The target is a bacterial GIY-YIG domain-containing protein.

Target sequence: MKNGVYLLEFTSGRFYLGSTNDLDRRVTQHRLGMVRSTKRLGFLVRIAGFQLCHDLKEARRLEKKYKSWKSPSKVLAAMQT

Starting minibinder: MKEQLRQLIAIFEEELKKEKPGSEEAEKIINILNTLRQLLADASQFSKNEIKMIAEVLKKQKPGTDKILDDFLKYFQ

Structure prediction before any mutation:
């Protein structure tokens, strides 16, 4: 299982930032329209970024941190380091 | 593997025709079709685990797709 924080891009042009203890399962749920918070954003275009974490605590901490930046581009740059 | 994906798309396109536009069931099938079309276009964007999980959802959604899905999954052993 992969713990991590992820950034998704949807056909609406909007991004979604989340954290998970199982990245593959969570992304699959988003792809199939099974996640209420992203259902209205259209279809998943790509996983714009993800950052593997040791555990869920770290993933949730980074999600909070990155959400506070209110900038998908800043988050993506941070995930690529 | 593209043959299996095209077969699955055809099956769910027929299922969609049976549903009222805008219904909850129609929306589920539309998401399935979009996912299958993305797989057909570029499967490398999906992890093996994602592909296996998608297959399990499709088997539950349309009984009778097991054989096609099992053949498709052989490409991701």
């Amino acid at each position: 299982m992969k713990n991590g924080v992820y950034l998704l891009e949807f056909t609406s042009g909007r991004f979604y930032l989340g954290s998970t203890n199982d990245l593959d399962r969570r992304v699959t749920q988003h792809r199939l329209g099974m996640v209420r918070s992203t259902k209205r954003l259209g279809f998943l275009v790509r996983i714009a970024g993800f950052q593997l974490c040791h555990d869920l605590k770290e993933a949730r901490r980074l999600e909070k941190k990155y959400k506070s930046w209110k900038s998908p581009s800043k988050v993506l740059a941070a995930m690529q380091t | 593997m593209k043959e299996q994906l095209r077969q699955l798309i055809a099956i769910f396109e027929e299922e969609l025709k049976k549903e009222k536009p805008g219904s909850e069931e129609a929306e589920k099938i539309i998401n399935i079709l979009n996912t299958l079309r993305q797989l057909l276009a570029d499967a490398s964007q999906f992890s093996k685990n994602e592909i296996k999980m998608i297959a399990e959802v499709l088997k539950k959604q349309k009984p009778g797709t097991d054989k096609i899905l099992d053949d498709f999954l052989k490409y991701f052993q």

Every structure and outcome here is computed by a prediction model, and real binding may differ.

The first candidate makes I30→A and E50→D in the starting binder, our initial reference. Predicted binding is sharply reduced, and the model finds no reliable way to dock it. In the reference, I30 on helix 2 rests against target F43, while E50 on helix 3 lies against target D24 and V27 and forms a salt bridge with target R31. Both replacements shorten a contacting side chain, so either could be responsible.

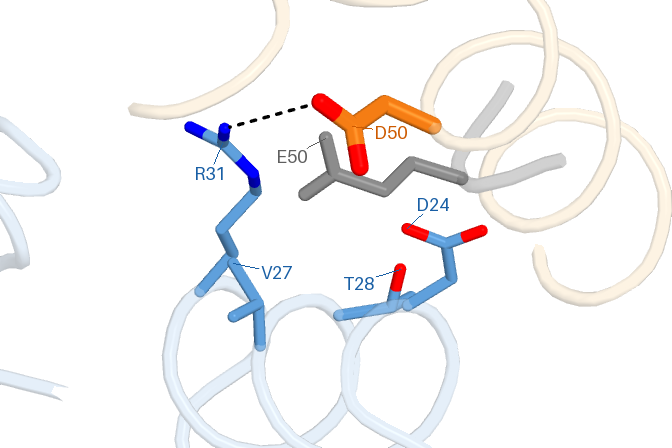
E50→D near target D24, V27, T28 and R31, with the old side chain in gray, the new one in orange and target residues in blue. Each close-up shows one of several predicted models, with close polar atoms joined by dashes; the description keeps to bonds found in a majority of the models.

Pairing F46→A with E50→D is also predicted to be very harmful, leaving the binding mode uncertain. Binder F46, in the loop between helices 2 and 3, normally lies against target R31. Alanine removes that ring, and aspartate may be too short for the salt bridge, so this pair could weaken the hold on the same arginine in different ways.

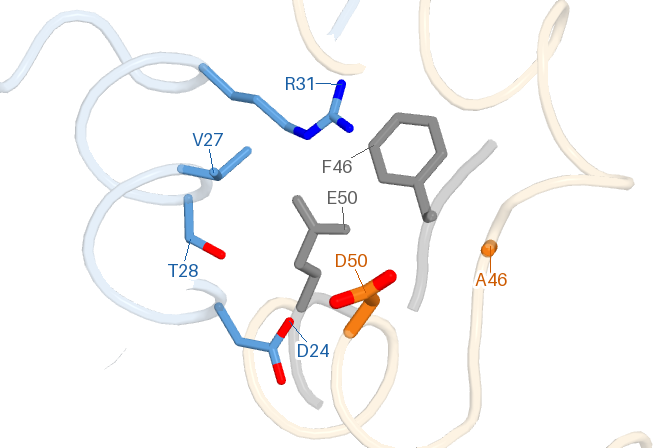
E50→D and F46→A overlaid on the reference pose, with target D24, V27, T28 and R31.

With E50→K and M53→F, the binder is far less likely to bind, by the model, and has no convincing placement. M53 on helix 3 had covered target D24, R25 and T28. Lysine at 50 might suit the acidic D24, but it also swaps an attraction to target R31 for a likely repulsion. The phenylalanine's share in the loss is unknown.

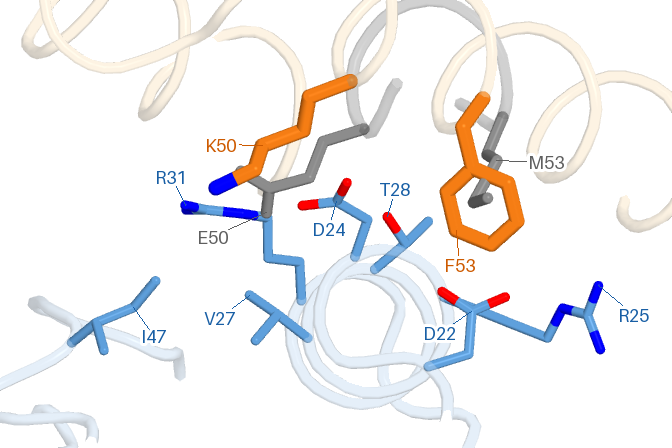
M53→F and E50→K overlaid on the reference pose, near target D24, R25, T28 and R31.

The helix 2 replacements N31→R, I32→R and N34→S are together expected to hurt. The arginine at binder position 31 keeps the asparagine's contacts with target L32 and F43, reaches G33 and K39, and hydrogen bonds to the backbone of K39 and G42. Binder position 32 still only grazes target L32, and S34 still meets target F43. The added contacts don't explain the decline, though extra positive charge near target K39 may be a cost.

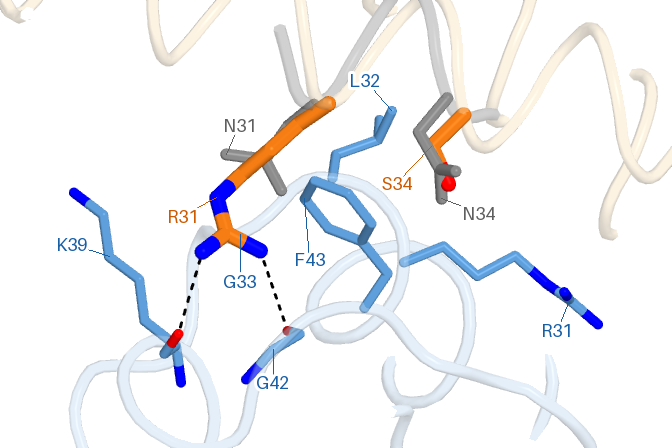
N31→R and N34→S beside target L32, G33, K39, G42 and F43.

T35→L with F46→D is predicted to diminish binding severely, and no dependable complex emerges. Binder T35 on helix 2 had touched target L32 and hydrogen bonded to the backbone of target R31, which a leucine side chain cannot do. Aspartate at 46 offers target R31 an opposite charge but gives up the broad aromatic surface.

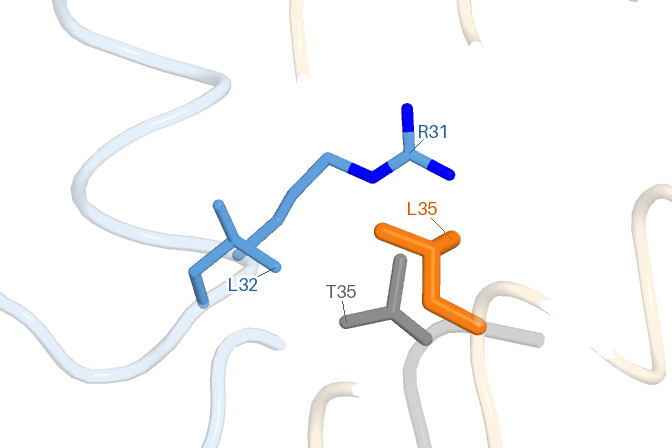
T35→L next to target R31 and L32.

Combining F46→D with M53→Q greatly reduces predicted binding too, again without a trustworthy pose. Both replace a hydrophobic contact residue with a polar one, at the sites facing target R31 and target D24, R25 and T28. These target residues are polar, but their side chains contain carbon surface that a greasy partner may cover better.

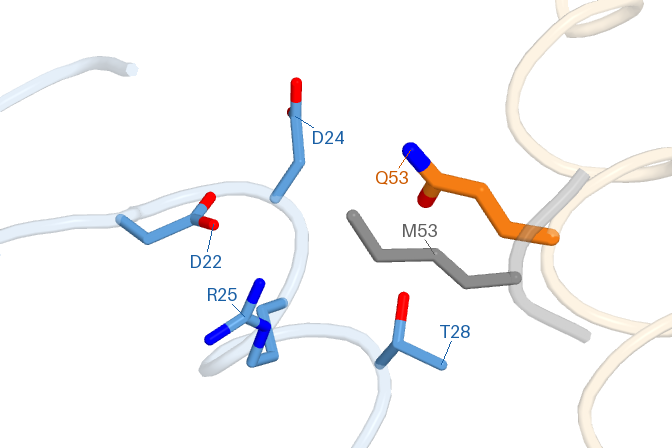
M53→Q overlaid on the reference pose, near target D22, D24, R25 and T28.

E27→D plus S47→T leaves predicted binding essentially unchanged. On helix 2, the shorter aspartate loses the glutamate's faint contact with target K39. In the loop, threonine keeps the hydrogen bond that S47 makes to target D24 and adds some packing there, so either small hydroxyl side chain appears to serve. The starting design remains the reference.

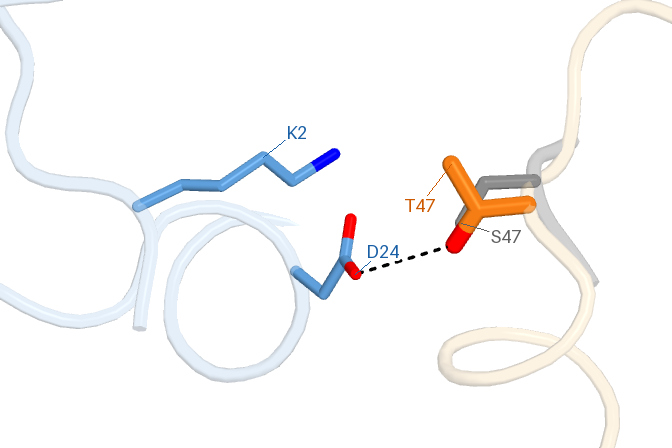
S47→T with target K2 and D24.

On helix 3, N49→Y and M53→I are predicted to be harmful. Tyrosine still leans on target D24 but loses the asparagine's hydrogen bond to it. Isoleucine touches target D24, R25 and T28 just as methionine does. The missing bond is the visible difference, although a stiffer, branched residue at 53 could also fit less well.

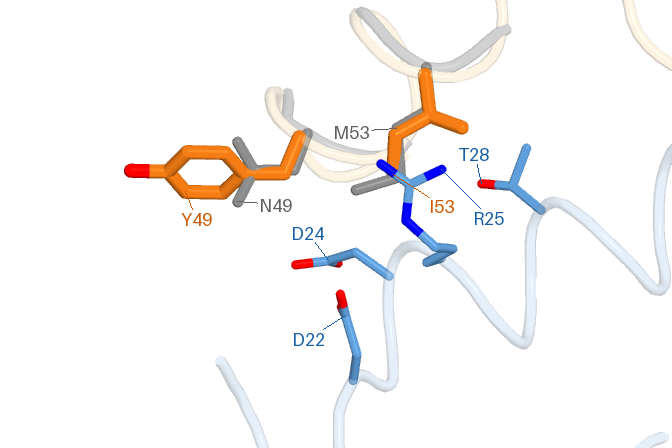
M53→I and N49→Y near target D22, D24, R25 and T28.

The next candidate carries N31→W, E50→M and M53→F, and predicted binding is improved. Where the asparagine met only target L32 and F43, the tryptophan spreads across R31, G33 and K39 as well. M50 keeps contact with target D24 and V27, giving up the salt bridge to R31 but also removing a negative charge from beside D24. F53 shifts off target D24, stays on R25 and T28, and extends to Q29, L32 and M34. Binder E27 now also sits against target K39, T35 against target R31, and Q38 hydrogen bonds to that arginine.

Broader nonpolar coverage is a plausible reason, but the credit cannot be divided. Since F53 also appeared with E50→K, that earlier loss evidently does not rule out phenylalanine here. This candidate becomes the reference.

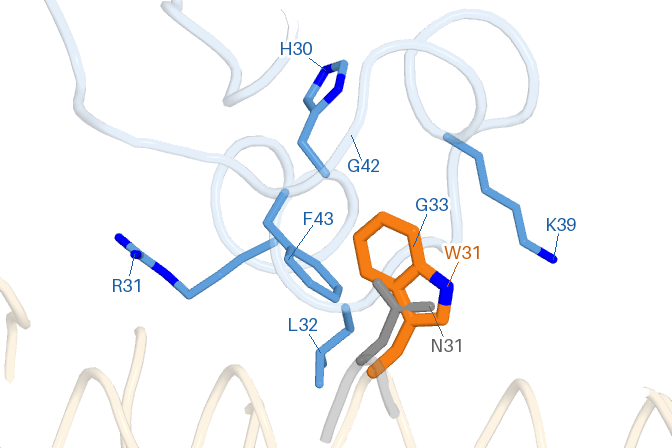
N31→W among target R31, L32, G33, K39 and F43.

From there, F46→A with F53→W is expected to hurt badly, and the model cannot settle on a complex. The ring against target R31 is gone again, while the larger tryptophan may not fit where F53 lies along target R25, T28 and L32. Every candidate lacking F46 has suffered a large loss, though always with another replacement present.

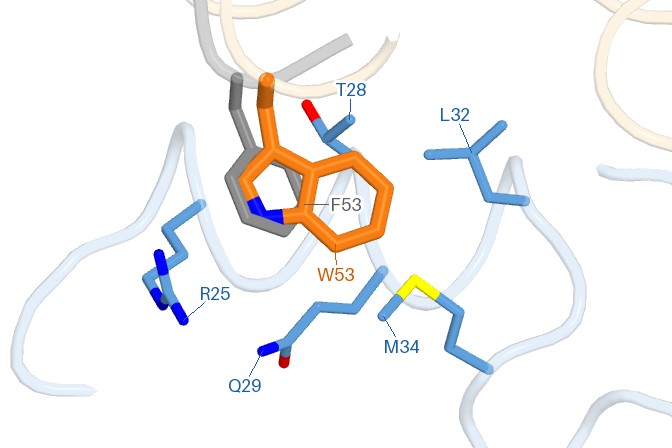
F53→W overlaid on the reference pose, with target R25, T28, Q29, L32 and M34.

I54→T and F72→L are predicted to boost binding. On helix 3, I54 rested on target T28, whereas threonine only brushes T28 and L32. Position 72 on helix 4 has no lasting target contact with either residue. Binder F53 moves toward target D24 and away from Q29 and M34, and the backbone of binder Q45 hydrogen bonds to target R31. These shifts don't clearly explain the gain, which may come from how the binder's helices settle. Both replacements join the reference.

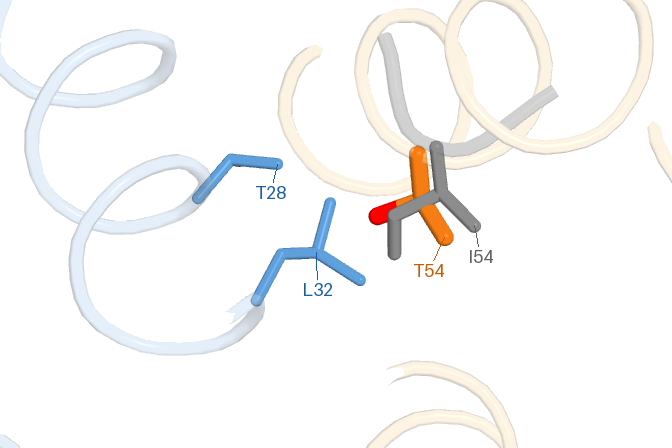
I54→T beside target T28 and L32.

With E27→K, W31→P and T35→V on helix 2, the design is less likely to bind, by the model. E27 had by now formed a salt bridge with target K39, and lysine loses that contact altogether. Proline retains only target L32 and F43 from the tryptophan's wide footprint and may distort the helix. Valine still contacts target R31 and L32 but lacks the hydroxyl for threonine's hydrogen bond to the R31 backbone.

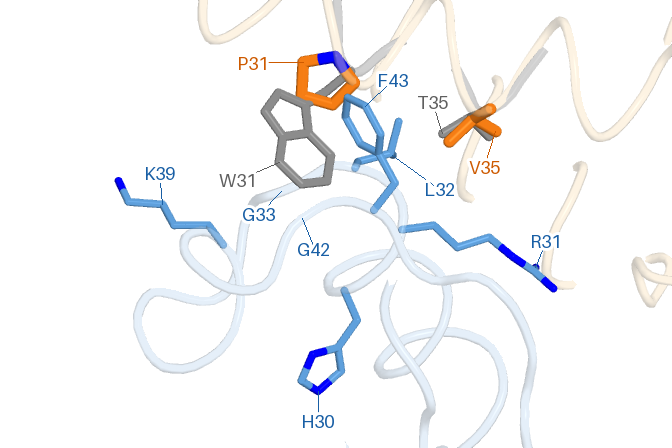
W31→P and T35→V near target R31, L32, G33, K39 and F43.

Predicted binding is reduced by Q45→D, N49→D and F53→L. In the loop, D45 keeps the backbone hydrogen bond to target R31, adds one to the backbone of target I47 and touches target R46. However, D49 replaces a hydrogen bond to target D24 with a like charge beside it, a probable penalty. L53 meets the same target D24, R25 and T28 as phenylalanine, with a smaller surface to offer.

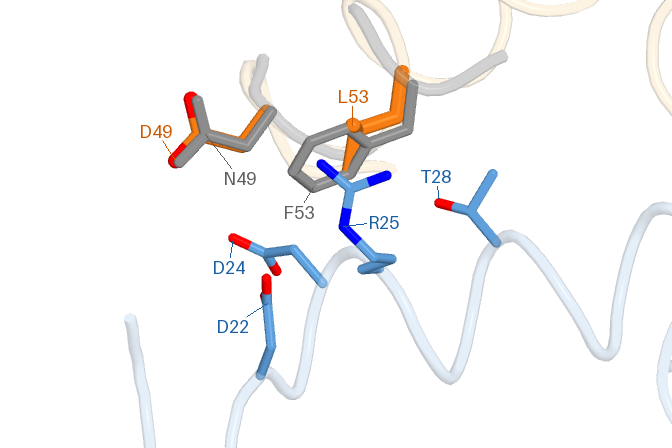
F53→L and N49→D with target D22, D24, R25 and T28.

L39→I on helix 2 and A43→P in the following loop are predicted to be helpful. Neither position makes sustained contact with the target, before or after. Binder Q45 even loses its backbone hydrogen bond to target R31, and N49 loses its bond to target D24, so the contacts don't account for the result. Proline might stiffen the loop that presents binder F46 and S47. The pair is carried into the new reference.

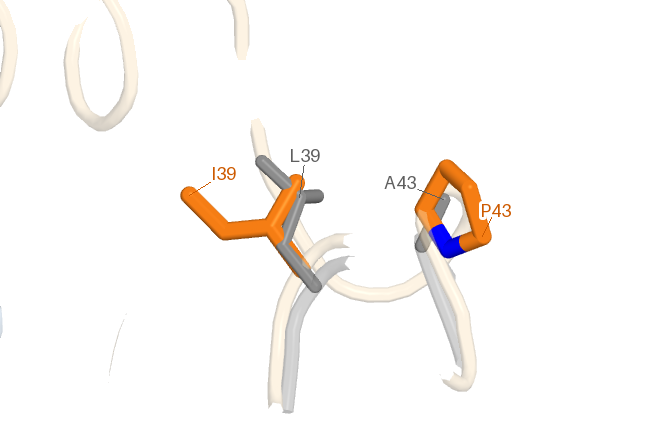
L39→I and A43→P, with no target residue close enough to be drawn.

N34→R together with F53→I is expected to hurt. The arginine on helix 2 lies against target F43, as the asparagine did. Isoleucine keeps the phenylalanine's contacts with target R25 and T28 and adds D24, and binder N49 recovers its hydrogen bond to D24. No lost contact explains this, but a branched side chain may cover the patch less well than a flat ring.

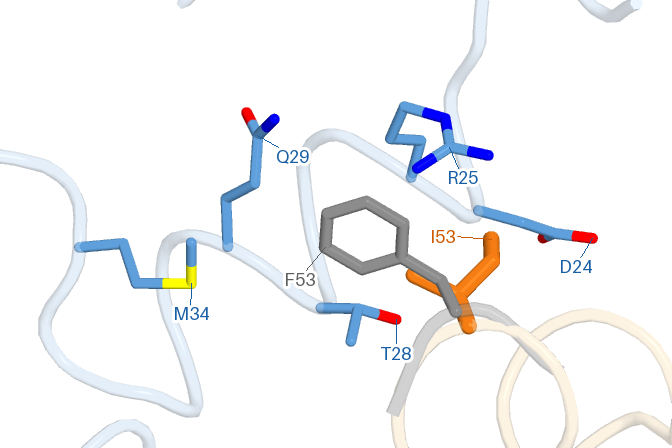
F53→I near target D24, R25, T28, Q29 and M34.

For W31→L with S47→F, predicted binding is strongly reduced. Leucine holds on to target L32 and F43 but no longer reaches R31, G33 or K39. Phenylalanine at 47 cannot hydrogen bond to target D24 and only skims it and K2. Binder I30 gains contact with target F43, yet E27 loses its salt bridge to target K39 and T35 its bond to the target R31 backbone. Both ends of the interface appear to loosen.

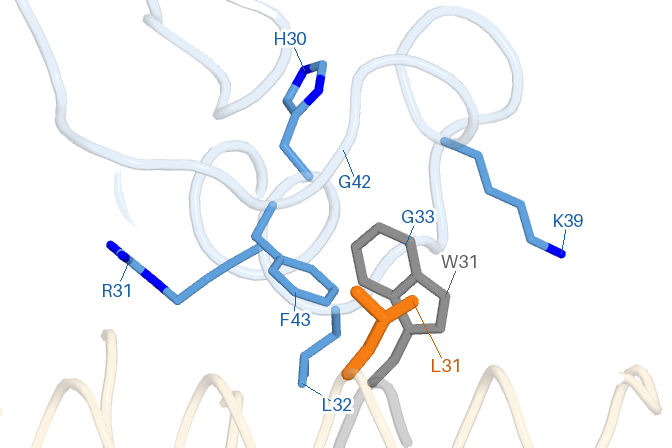
W31→L among target R31, L32, G33, K39 and F43.

S47→A and M50→W are predicted to be very harmful, with no credible docked arrangement. Alanine removes the hydroxyl that bonds to target D24, and tryptophan puts a bulky, rigid ring where flexible methionine fits against target D24 and V27. Either the lost bond or crowding could be enough.

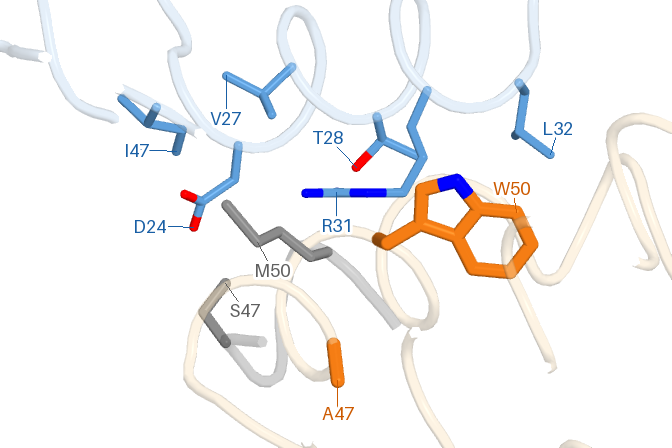
M50→W and S47→A overlaid on the reference pose, with target D24, V27, T28 and R31.

Q38→F with F53→I is predicted to diminish binding. Binder Q38 on helix 2 lies against target R31 and hydrogen bonds both to it and to the backbone of target L44. Phenylalanine gives all of that up for a contact with target V45. I53 again touches target D24, R25 and T28, and binder N49 again bonds to D24. The loss of the glutamine's bonds is a reasonable suspect, but isoleucine at 53 has accompanied a decline each time.

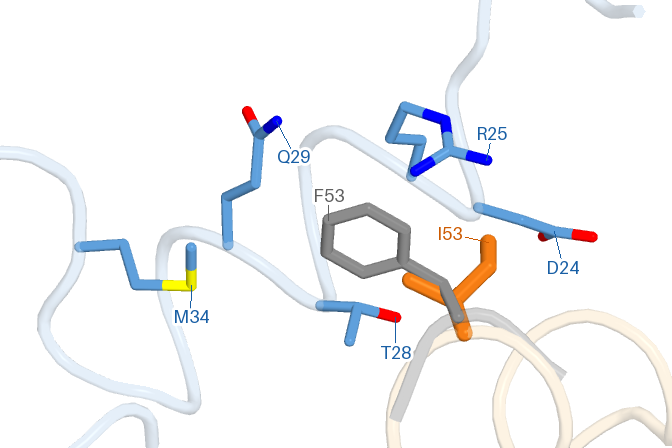
F53→I with target D24, R25, T28, Q29 and M34.

I32→Y plus T54→N makes the design much less likely to bind, by the model, and its placement becomes unreliable. Binder I32 only grazes target L32, and binder T54 only grazes target T28 and L32, so such light contacts hardly explain the size of the drop. The replacements may disturb the binder's own packing, and asparagine is also a poor helix former.

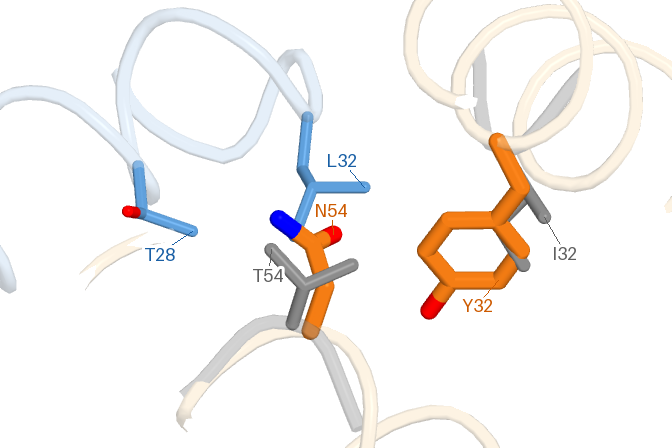
T54→N and I32→Y overlaid on the reference pose, near target T28 and L32.

The best design overall carries N31→W, L39→I, A43→P, E50→M, M53→F, I54→T and F72→L. Its predicted binding is greatly improved over the start, and the model is confident in its interface.

Final minibinder: MKEQLRQLIAIFEEELKKEKPGSEEAEKIIWILNTLRQILADPSQFSKNMIKFTAEVLKKQKPGTDKILDDLLKYFQ

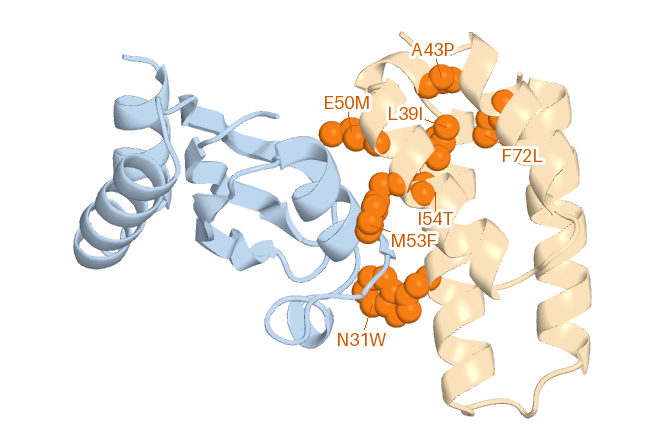
The whole final complex, with the target in pale blue, the binder in pale orange and side chains that differ from the start as orange spheres.

The predictions favor a binder that covers the target helix from D24 to L32 and reaches over to target K39, F43 and L44. Since replacements were always made in groups, the preferences at single positions are inferences. On binder helix 2, the model favors a large aromatic at 31, spanning target R31, L32, G33, K39 and F43. Around it sit a glutamate at 27 for target K39, and hydrogen-bonding side chains at 35 and 38 for target R31 and the L44 backbone. In the binder loop, it favors phenylalanine at 46 against target R31 and a small hydroxyl residue, serine or threonine, at 47 for target D24. On helix 3, it favors neutral asparagine at 49 beside target D24, flexible methionine at 50 over target D24 and V27, and phenylalanine at 53 on target R25 and T28, with V57 resting on target L32 and M34.

The predictions argue against removing the ring at binder position 46, stripping the hydrogen-bonding groups from 35, 38 or 47, or shrinking W31. They also disfavor aspartate at 49 or 50, lysine or tryptophan at 50, and isoleucine, leucine, glutamine or tryptophan at 53. Extra contacts alone do not ensure better predicted binding, and positions with little or no target contact deserve attention, since replacements there accompany both gains and a large loss.